Q: The target is RaiA, a ribosome-associated translation inhibitor from a Chlorobiota bacterium: MKFTITARHFKAWLELQDTLELKAIQFSKAHPHVTSTEVVLSEEHNKEVEFIVHVNHHVLNSKDSGHDFDKAIHAATDKMMAQLRKLREKQSDYRRM

The starting binder is a nanobody: QVQLQESGGGLVQPGGSLRLSCAASGSNTIIDEMGWYRQAPGKQREQVATITIGGRTDYADSVKGRFTISRDNAKNTVYLQMNSLKPEDTAVYYCNAQRDGPNGDLVYSWGQGTQVTVSS

A model of the two together, with the target as the first chain:
């Protein structure tokens, strides 16, 4: 699984990158065919986190912001996990038909 | 997107040597800095060694004189020669690549890691 972090106009500190990697691992565990996770970070106004996850031929996106990156990460992660679980359920039901 | 693939980890006795390799693929992007980081169980990830495209290196104090980083810019590959290994070097070793993106963004890529175990 490919993992890339883009920090817009700032240097992402190591602990932030570690936290984001743990979320990428969580996404890979939620769906067996996750091929890449890209994270885009911004702090121009609020702390903003966008996850872009490739699952086979699907591209899933979640984005959220908050006063700090921890809150933005938590919210964007919840959105991505919901999408991954829903996609996995649809694919599982289709194959059983 | 840059994909990083580590290799060369394994089990080795104290005093032994290992050579880690990390190849970057997936685009013809210039990579400004490549390096190795490690994480032992229960500890935070730490820098081990880094090397810029111009050849400037930086080493953690704990590995100076024992580890040597080098890179092959034509292959976008970084190497870590690890000599005189100690049990304290036991960790998962991660490859990292840093580059400029368009519009002045900073882009970080990480490998999945390779286990190095130093024990009798």
């Amino acid at each position: 699984m490919k993992f890339t972090i883009t920090a817009r106009h700032f240097k992402a500190w190591l602990e932030l990158q570690d936290t984001l990697e743990l979320k990428a691992i969580q996404f890979s565990k939620a769906h067996p065919h996750v091929t890449s996770t890209e994270v885009v970070l911004s702090e121009e106004h609020n702390k903003e986190v966008e996850f872009i996850v490739h699952v086979n031929h699907h591209v899933l996106n979640s984005k959220d912001s908050g006063h700090d990156f921890d809150k933005a990460i938590h919210a964007a992660t919840d959105k991505m996990m919901a999408q991954l679980r829903k996609l996995r359920e649809k694919q599982s039901d289709y194959r059983r038909m | 997107q840059v994909q990083l693939q580590e290799s060369g980890g394994g089990l080795v006795q104290p005093g032994g040597s290992l050579r880690l390799s990390c190849a970057a693929s997936g685009s013809n992007t210039i990579i400004d800095e490549m390096g190795w980081y490690r994480q032992a169980p229960g500890k935070q990830r730490e820098q081990v060694a880094t090397i810029t495209i111009g050849g400037r290196t930086d080493y953690a104090d704990s590995v100076k004189g024992r580890f040597t980083i080098s890179r092959d810019n034509a292959k976008n590959t970084v190497y870590l020669q690890m000599n005189s290994l100690k049990p304290e070097d036991t960790a998962v070793y991660y490859c990292n690549a840093q580059r400029d993106g368009p519009n002045g963004d900073l882009v970080y890529s990480w490998g999945q890691g390779t286990q190095v175990t130093v024990s009798s």

Where do they meet?

A: Numbering each chain sequentially, the binder's CDR3 loop pairs with the target's first strand, around Ile5 and Ala7. Binder framework residues meet the neighboring helix, from target Leu14 to Glu21. All structures and outcomes here come from computation, not from an assay.

Q: Tell me what the binder substitutions Asp105Phe/Tyr108Asn do to affinity.

A: They lower predicted affinity sharply. In the baseline, the best design so far, Asp105 rests against target Thr6 and Arg8. Tyr108 pairs backbones with target Ile5, nestles against Ile5, Ala12 and Gln17, and hydrogen-bonds to Ala12's backbone. The variant cannot be placed reliably, and either change could be responsible.

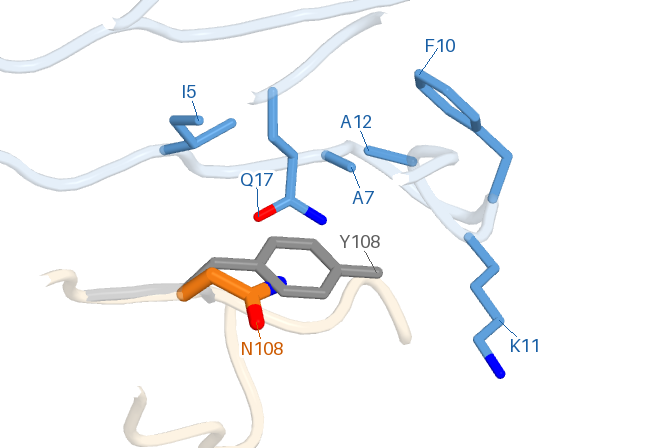
Tyr108Asn overlaid on the baseline pose near target Ile5, Ala12 and Gln17, with the old side chain gray, the new orange and target residues blue. Each close-up shows one of several predicted models, with close polar atoms joined by dashes; some don't hold up in repeat predictions, and the text doesn't count them.

Q: Is Val107Thr going to bind worse?

A: No, about equally, by prediction. Threonine, similar in shape to valine, trades nonpolar contact with target Thr6 for a hydrogen bond. Binder Gly104 also gains a backbone bond to target His9, without net benefit.

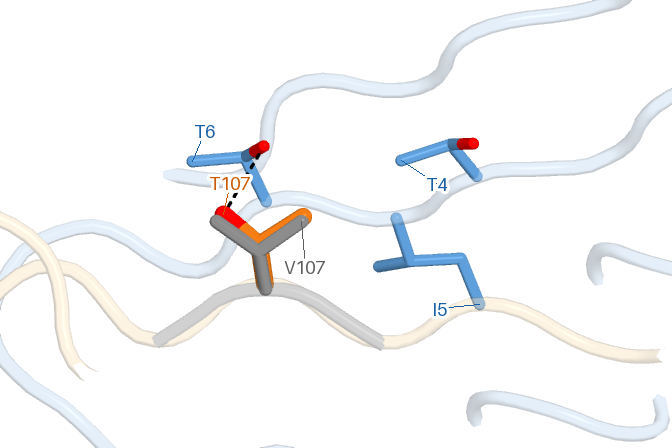
Val107Thr beside target Thr4, Ile5 and Thr6.

Q: Does Tyr108Gly damage the interface?

A: Yes, predicted binding suffers severely, and no dependable pose emerges. Glycine removes the ring and hydroxyl and makes the backbone more flexible, suggesting that tyrosine anchors the loop.

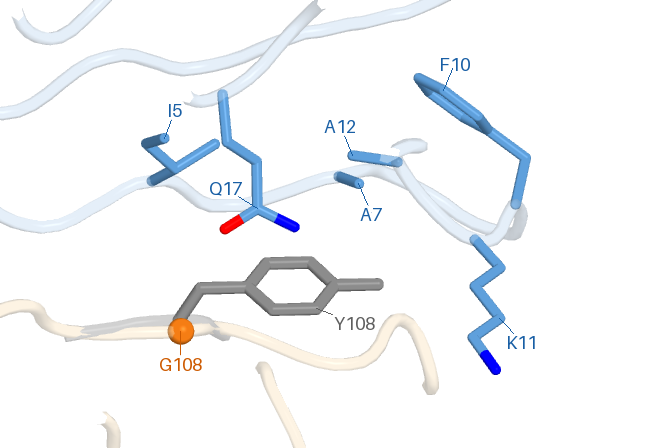
Tyr108Gly overlaid on the baseline pose near target Ile5, Ala12 and Gln17.

Q: Claim: Gly104Ser/Tyr108Leu is a better binder than the baseline. Agree?

A: Disagree; it is predicted to bind far worse, with an uncertain pose. Gly104 only grazes target His9 in the baseline. Leucine is hydrophobic but cannot make tyrosine's hydrogen bond to target Ala12, a plausible though unisolated cause.

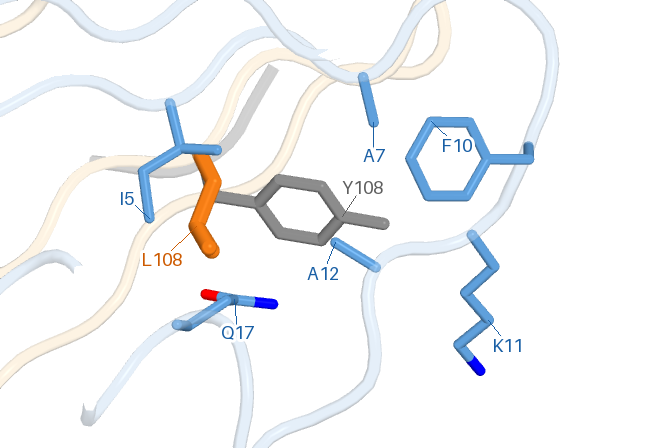
Tyr108Leu overlaid on the baseline pose near target Ile5, Ala12 and Gln17.

Q: After Asn103Asp/Gly104Leu, does the binder attach better?

A: No, it is expected to attach about as before. Both CDR3 positions still just brush target His9. Binder Asp105 gains a salt bridge to target Arg8, with no evident payoff.

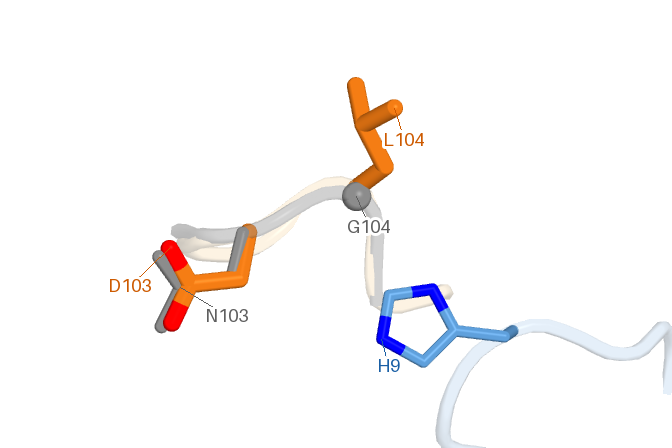
Asn103Asp/Gly104Leu beside target His9.

Q: Give a verdict on Tyr108Arg/Ser109Pro: tighter, looser or the same?

A: Much looser in the prediction, with no trustworthy pose. Arginine brings charge where the ring meets nonpolar target Ile5 and Ala12. Proline replaces a serine that skims target Phe3 and Thr4, and may distort the strand pairing.

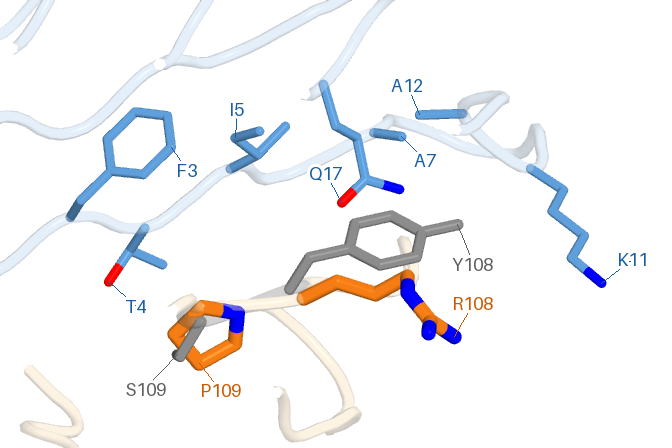
Tyr108Arg/Ser109Pro overlaid on the baseline pose near target Phe3, Thr4, Ile5 and Ala12.

Q: What does Asn96Arg/Tyr108Leu do to affinity?

A: It lowers predicted affinity greatly, leaving the pose unresolved. Asn96, at the base of CDR3, lightly contacts target Gln17, and arginine might crowd that spot. But this step shares Tyr108Leu with an earlier large drop, which points toward the missing tyrosine.

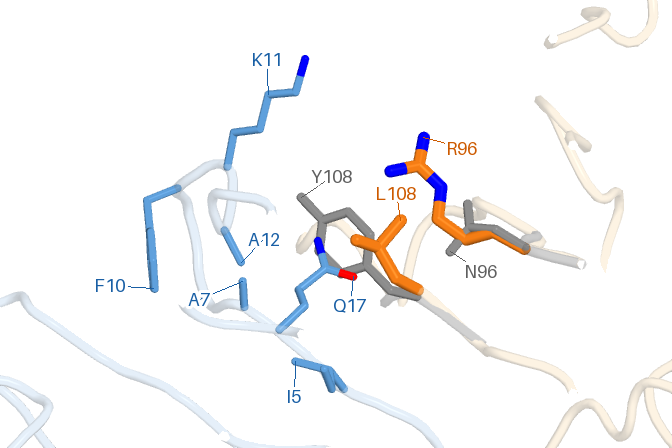
Asn96Arg/Tyr108Leu overlaid on the baseline pose near target Ile5, Ala12 and Gln17.

Q: Will Tyr108Glu/Ser109Ile bind worse?

A: Yes, far worse by prediction, and its placement is unreliable. Glutamate would be costly to bury against target Ile5, though the added bulk at 109 may contribute.

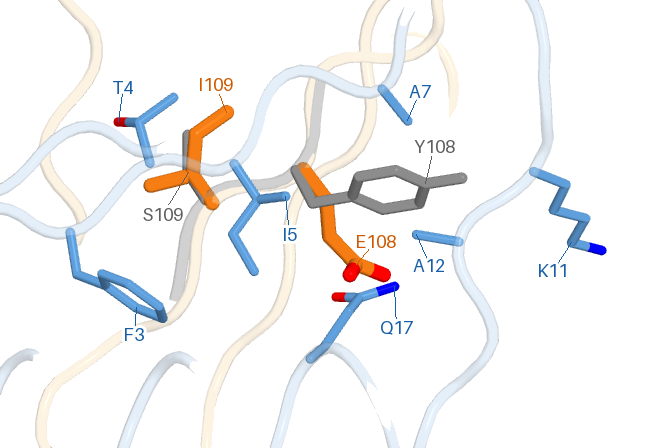
Tyr108Glu/Ser109Ile overlaid on the baseline pose near target Phe3, Thr4, Ile5 and Ala12.

Q: Does Gly104Asp harm the interface?

A: No, predicted binding holds. Like glycine, aspartate makes only glancing contact with target His9, so there seems to be room for a side chain but little for it to grip.

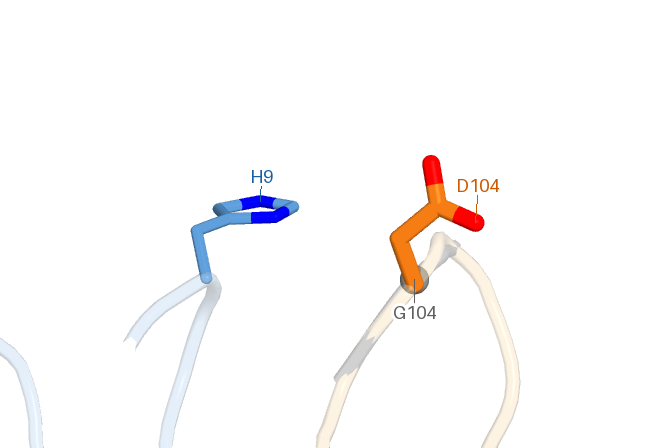
Gly104Asp beside target His9.

Q: Claim: Gly104His/Tyr108Gln improves on the baseline. Agree?

A: Disagree; modelled binding is worse. His104 stays marginal to target His9, and binder Asp105 gains a salt bridge to target Arg8. Gln108 keeps the backbone bond to target Ile5 and hydrogen-bonds to Gln17, but loses the ring's packing and the Ala12 bond, probably the larger effect.

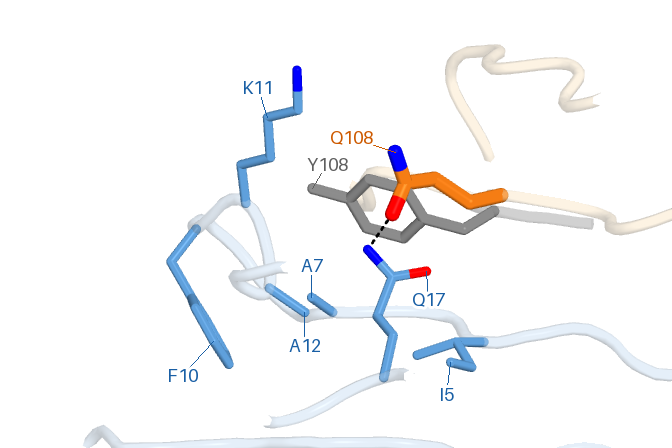
Tyr108Gln near target Ile5, Ala12 and Gln17.

Q: Does Asp105Glu/Val107Tyr attach better?

A: No, it is predicted to attach far less well. The longer glutamate forms a salt bridge with target Arg8, and both positions still lean on Thr6, but the pose shifts. Tyrosine's bulk might force that move; the contacts alone don't explain the loss.

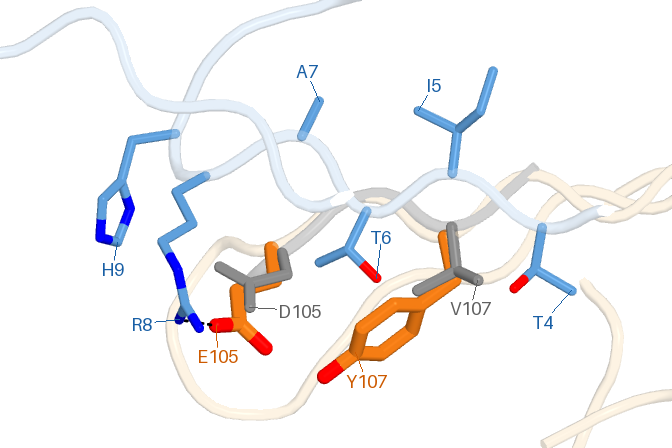
Asp105Glu/Val107Tyr beside target Thr6 and Arg8.

Q: Your verdict on Leu106Tyr?

A: Tighter, as predicted. This CDR3 position keeps its backbone bond to target Ala7 and its contact with Lys11, and now reaches Phe10 too. The flat ring probably covers that aromatic patch better than leucine can. This becomes the baseline.

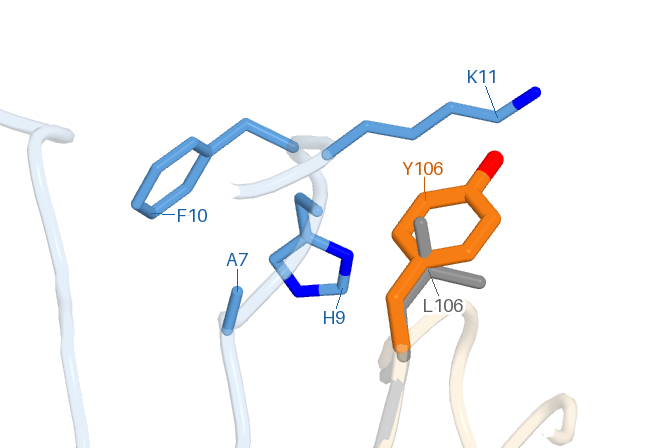
Leu106Tyr beside target Ala7, Phe10 and Lys11.

Q: Tell me what Arg56Ile/Gly101Leu does to affinity.

A: It raises predicted affinity. Neither position, 56 in CDR2 or 101 in CDR3, touches the target consistently before or after, and binder Trp110 loses a backbone bond to target Phe3. The contacts don't explain the gain, and neither substitution can be credited alone. Both join Tyr106 in the baseline.

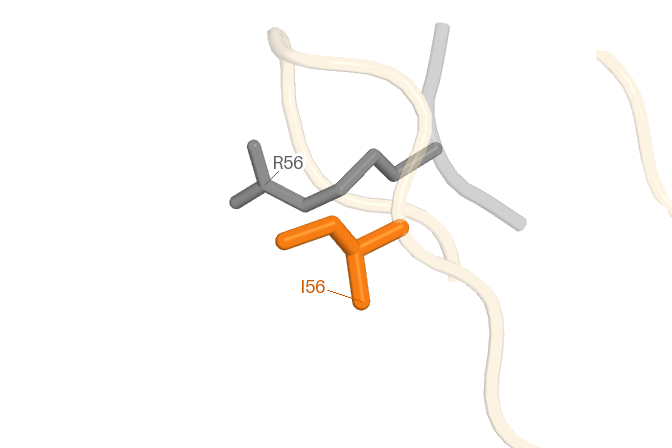
Arg56Ile, with no target residue near enough to draw.

Q: Is Asn103Asp/Tyr106Trp going to bind worse?

A: Yes, worse in the prediction. Position 103 keeps the baseline's backbone-mediated bond to target His9, and tryptophan meets target Ala7, Phe10 and Lys11 just as tyrosine does. The larger ring may fit less well, but the contacts don't show it, and the new charge could matter too.

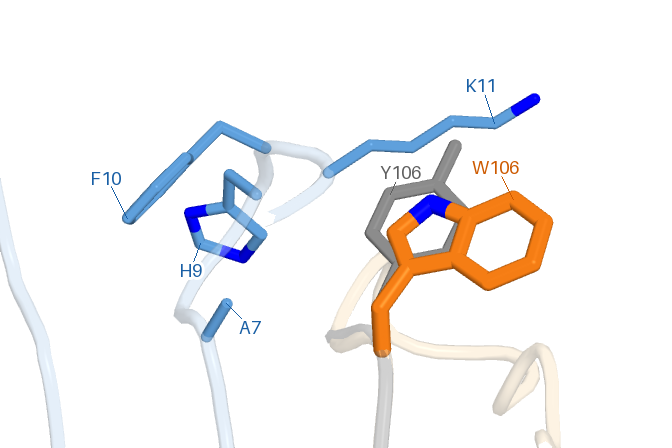
Tyr106Trp beside target Ala7, Phe10 and Lys11.

Q: Does Gly104Pro/Val107Ile damage the interface?

A: Yes, predicted binding suffers badly. Yet position 104 retains the backbone bond to target His9 that this baseline has, and 107 still sits against target Thr6. Proline may strain the loop, but that is conjecture.

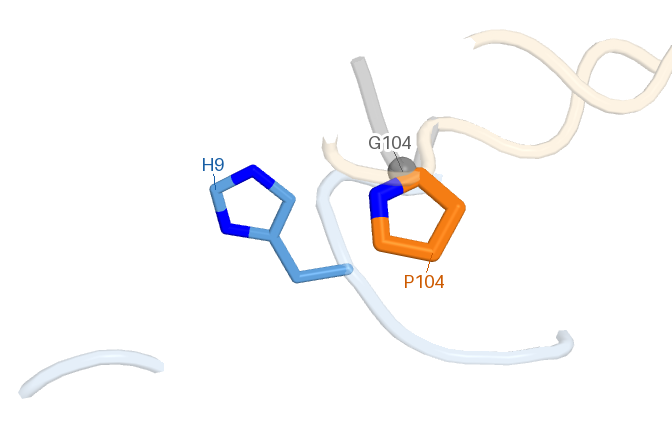
Gly104Pro beside target His9.

Q: Claim: Tyr108Ile beats the baseline. Agree?

A: Disagree; it is computed to bind worse. Isoleucine preserves the backbone pairing with target Ile5 and contact with Gln17, but gives up packing against Ile5 and Ala12 and the bond to Ala12. Hydrophobicity alone seems insufficient.

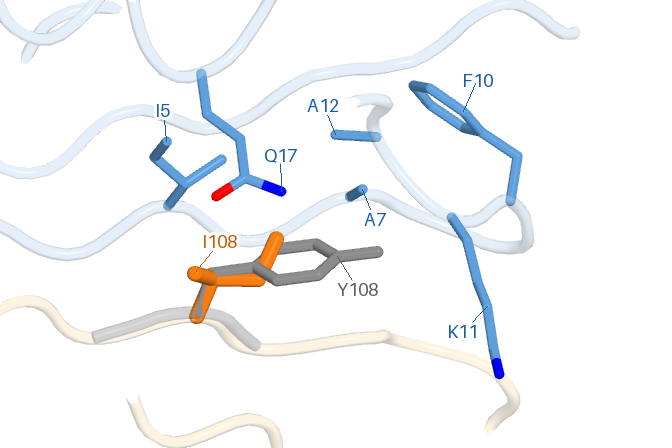
Tyr108Ile near target Ile5, Ala12 and Gln17.

Q: After Ile56Asp/Val107Ile, is attachment better?

A: No, about as before, by prediction. Position 56 still has no steady target contact. Ile107 only skims target Thr4, Ile5 and Thr6, where valine sits snugly on Thr6, and binder Gln1 gains a hydrogen bond to target Glu38. Val107Ile looks tolerable here, which casts more suspicion on the earlier Gly104Pro.

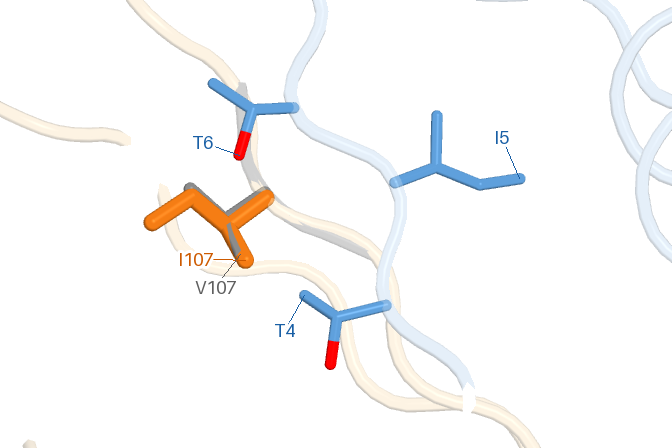
Val107Ile beside target Thr4, Ile5 and Thr6.

Q: Tighter, looser or the same for Tyr108Lys?

A: Far looser in the prediction, with no credible pose. A flexible, charged chain presumably cannot replace a rigid ring against target Ile5 and Ala12.

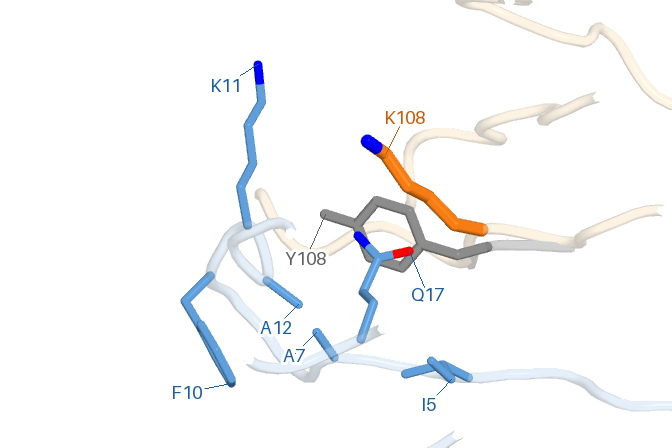
Tyr108Lys overlaid on the baseline pose near target Ile5, Ala12 and Gln17.

Q: What does Asp105Ile/Ser109Tyr do to affinity?

A: It leaves predicted affinity about unchanged. Tyr109 settles against target Thr4, which serine only brushes, but Ile105 has looser contact with target Thr6 and Arg8, and binder Val107 loses its hold on Thr6. Gains and losses may cancel.

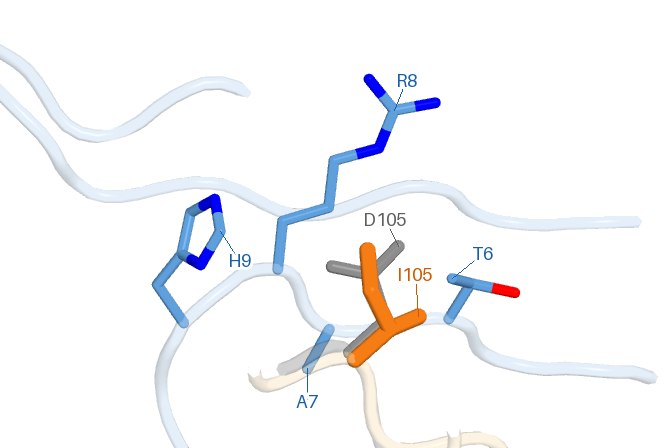
Asp105Ile beside target Thr6, Ala7 and Arg8.

Q: Which design comes out best?

A: The one carrying Arg56Ile/Gly101Leu/Leu106Tyr, predicted to bind far better than the start, with a confidently modelled interface: QVQLQESGGGLVQPGGSLRLSCAASGSNTIIDEMGWYRQAPGKQREQVATITIGGITDYADSVKGRFTISRDNAKNTVYLQMNSLKPEDTAVYYCNAQRDLPNGDYVYSWGQGTQVTVSS

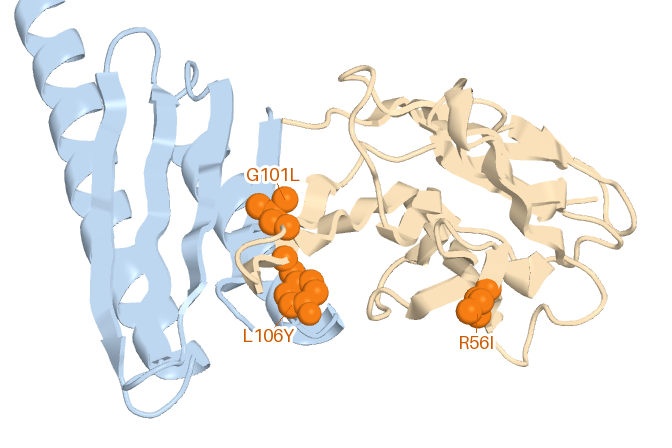
The final complex, with the target pale blue, the binder pale orange and side chains that differ from the start as orange spheres.

Q: What does this target want from a binder?

A: The predictions favor a CDR3 that bonds backbone to backbone with target Ile5, Ala7 and His9 and presents two tyrosines. Binder Tyr108 supplies a ring against target Ile5, Ala12 and Gln17, plus a hydrogen bond to Ala12; every variant lacking it fares worse, though no other aromatic is tried there. Binder Tyr106 covers target Phe10 and Lys11.

The framework, never varied, completes the modelled interface: binder Tyr37 and Trp110 shield target Leu14, Trp110 also meets Phe3 and Gln17, and binder Arg45 forms salt bridges with target Asp18 and Glu21.

The predictions favor a compact side chain at binder 107, tolerate some variety at 103 to 105, and show no clear reward for a salt bridge to target Arg8. They argue most firmly against replacing Tyr108 and, on evidence from paired substitutions only, against proline at 104, tryptophan at 106 and tyrosine at 107.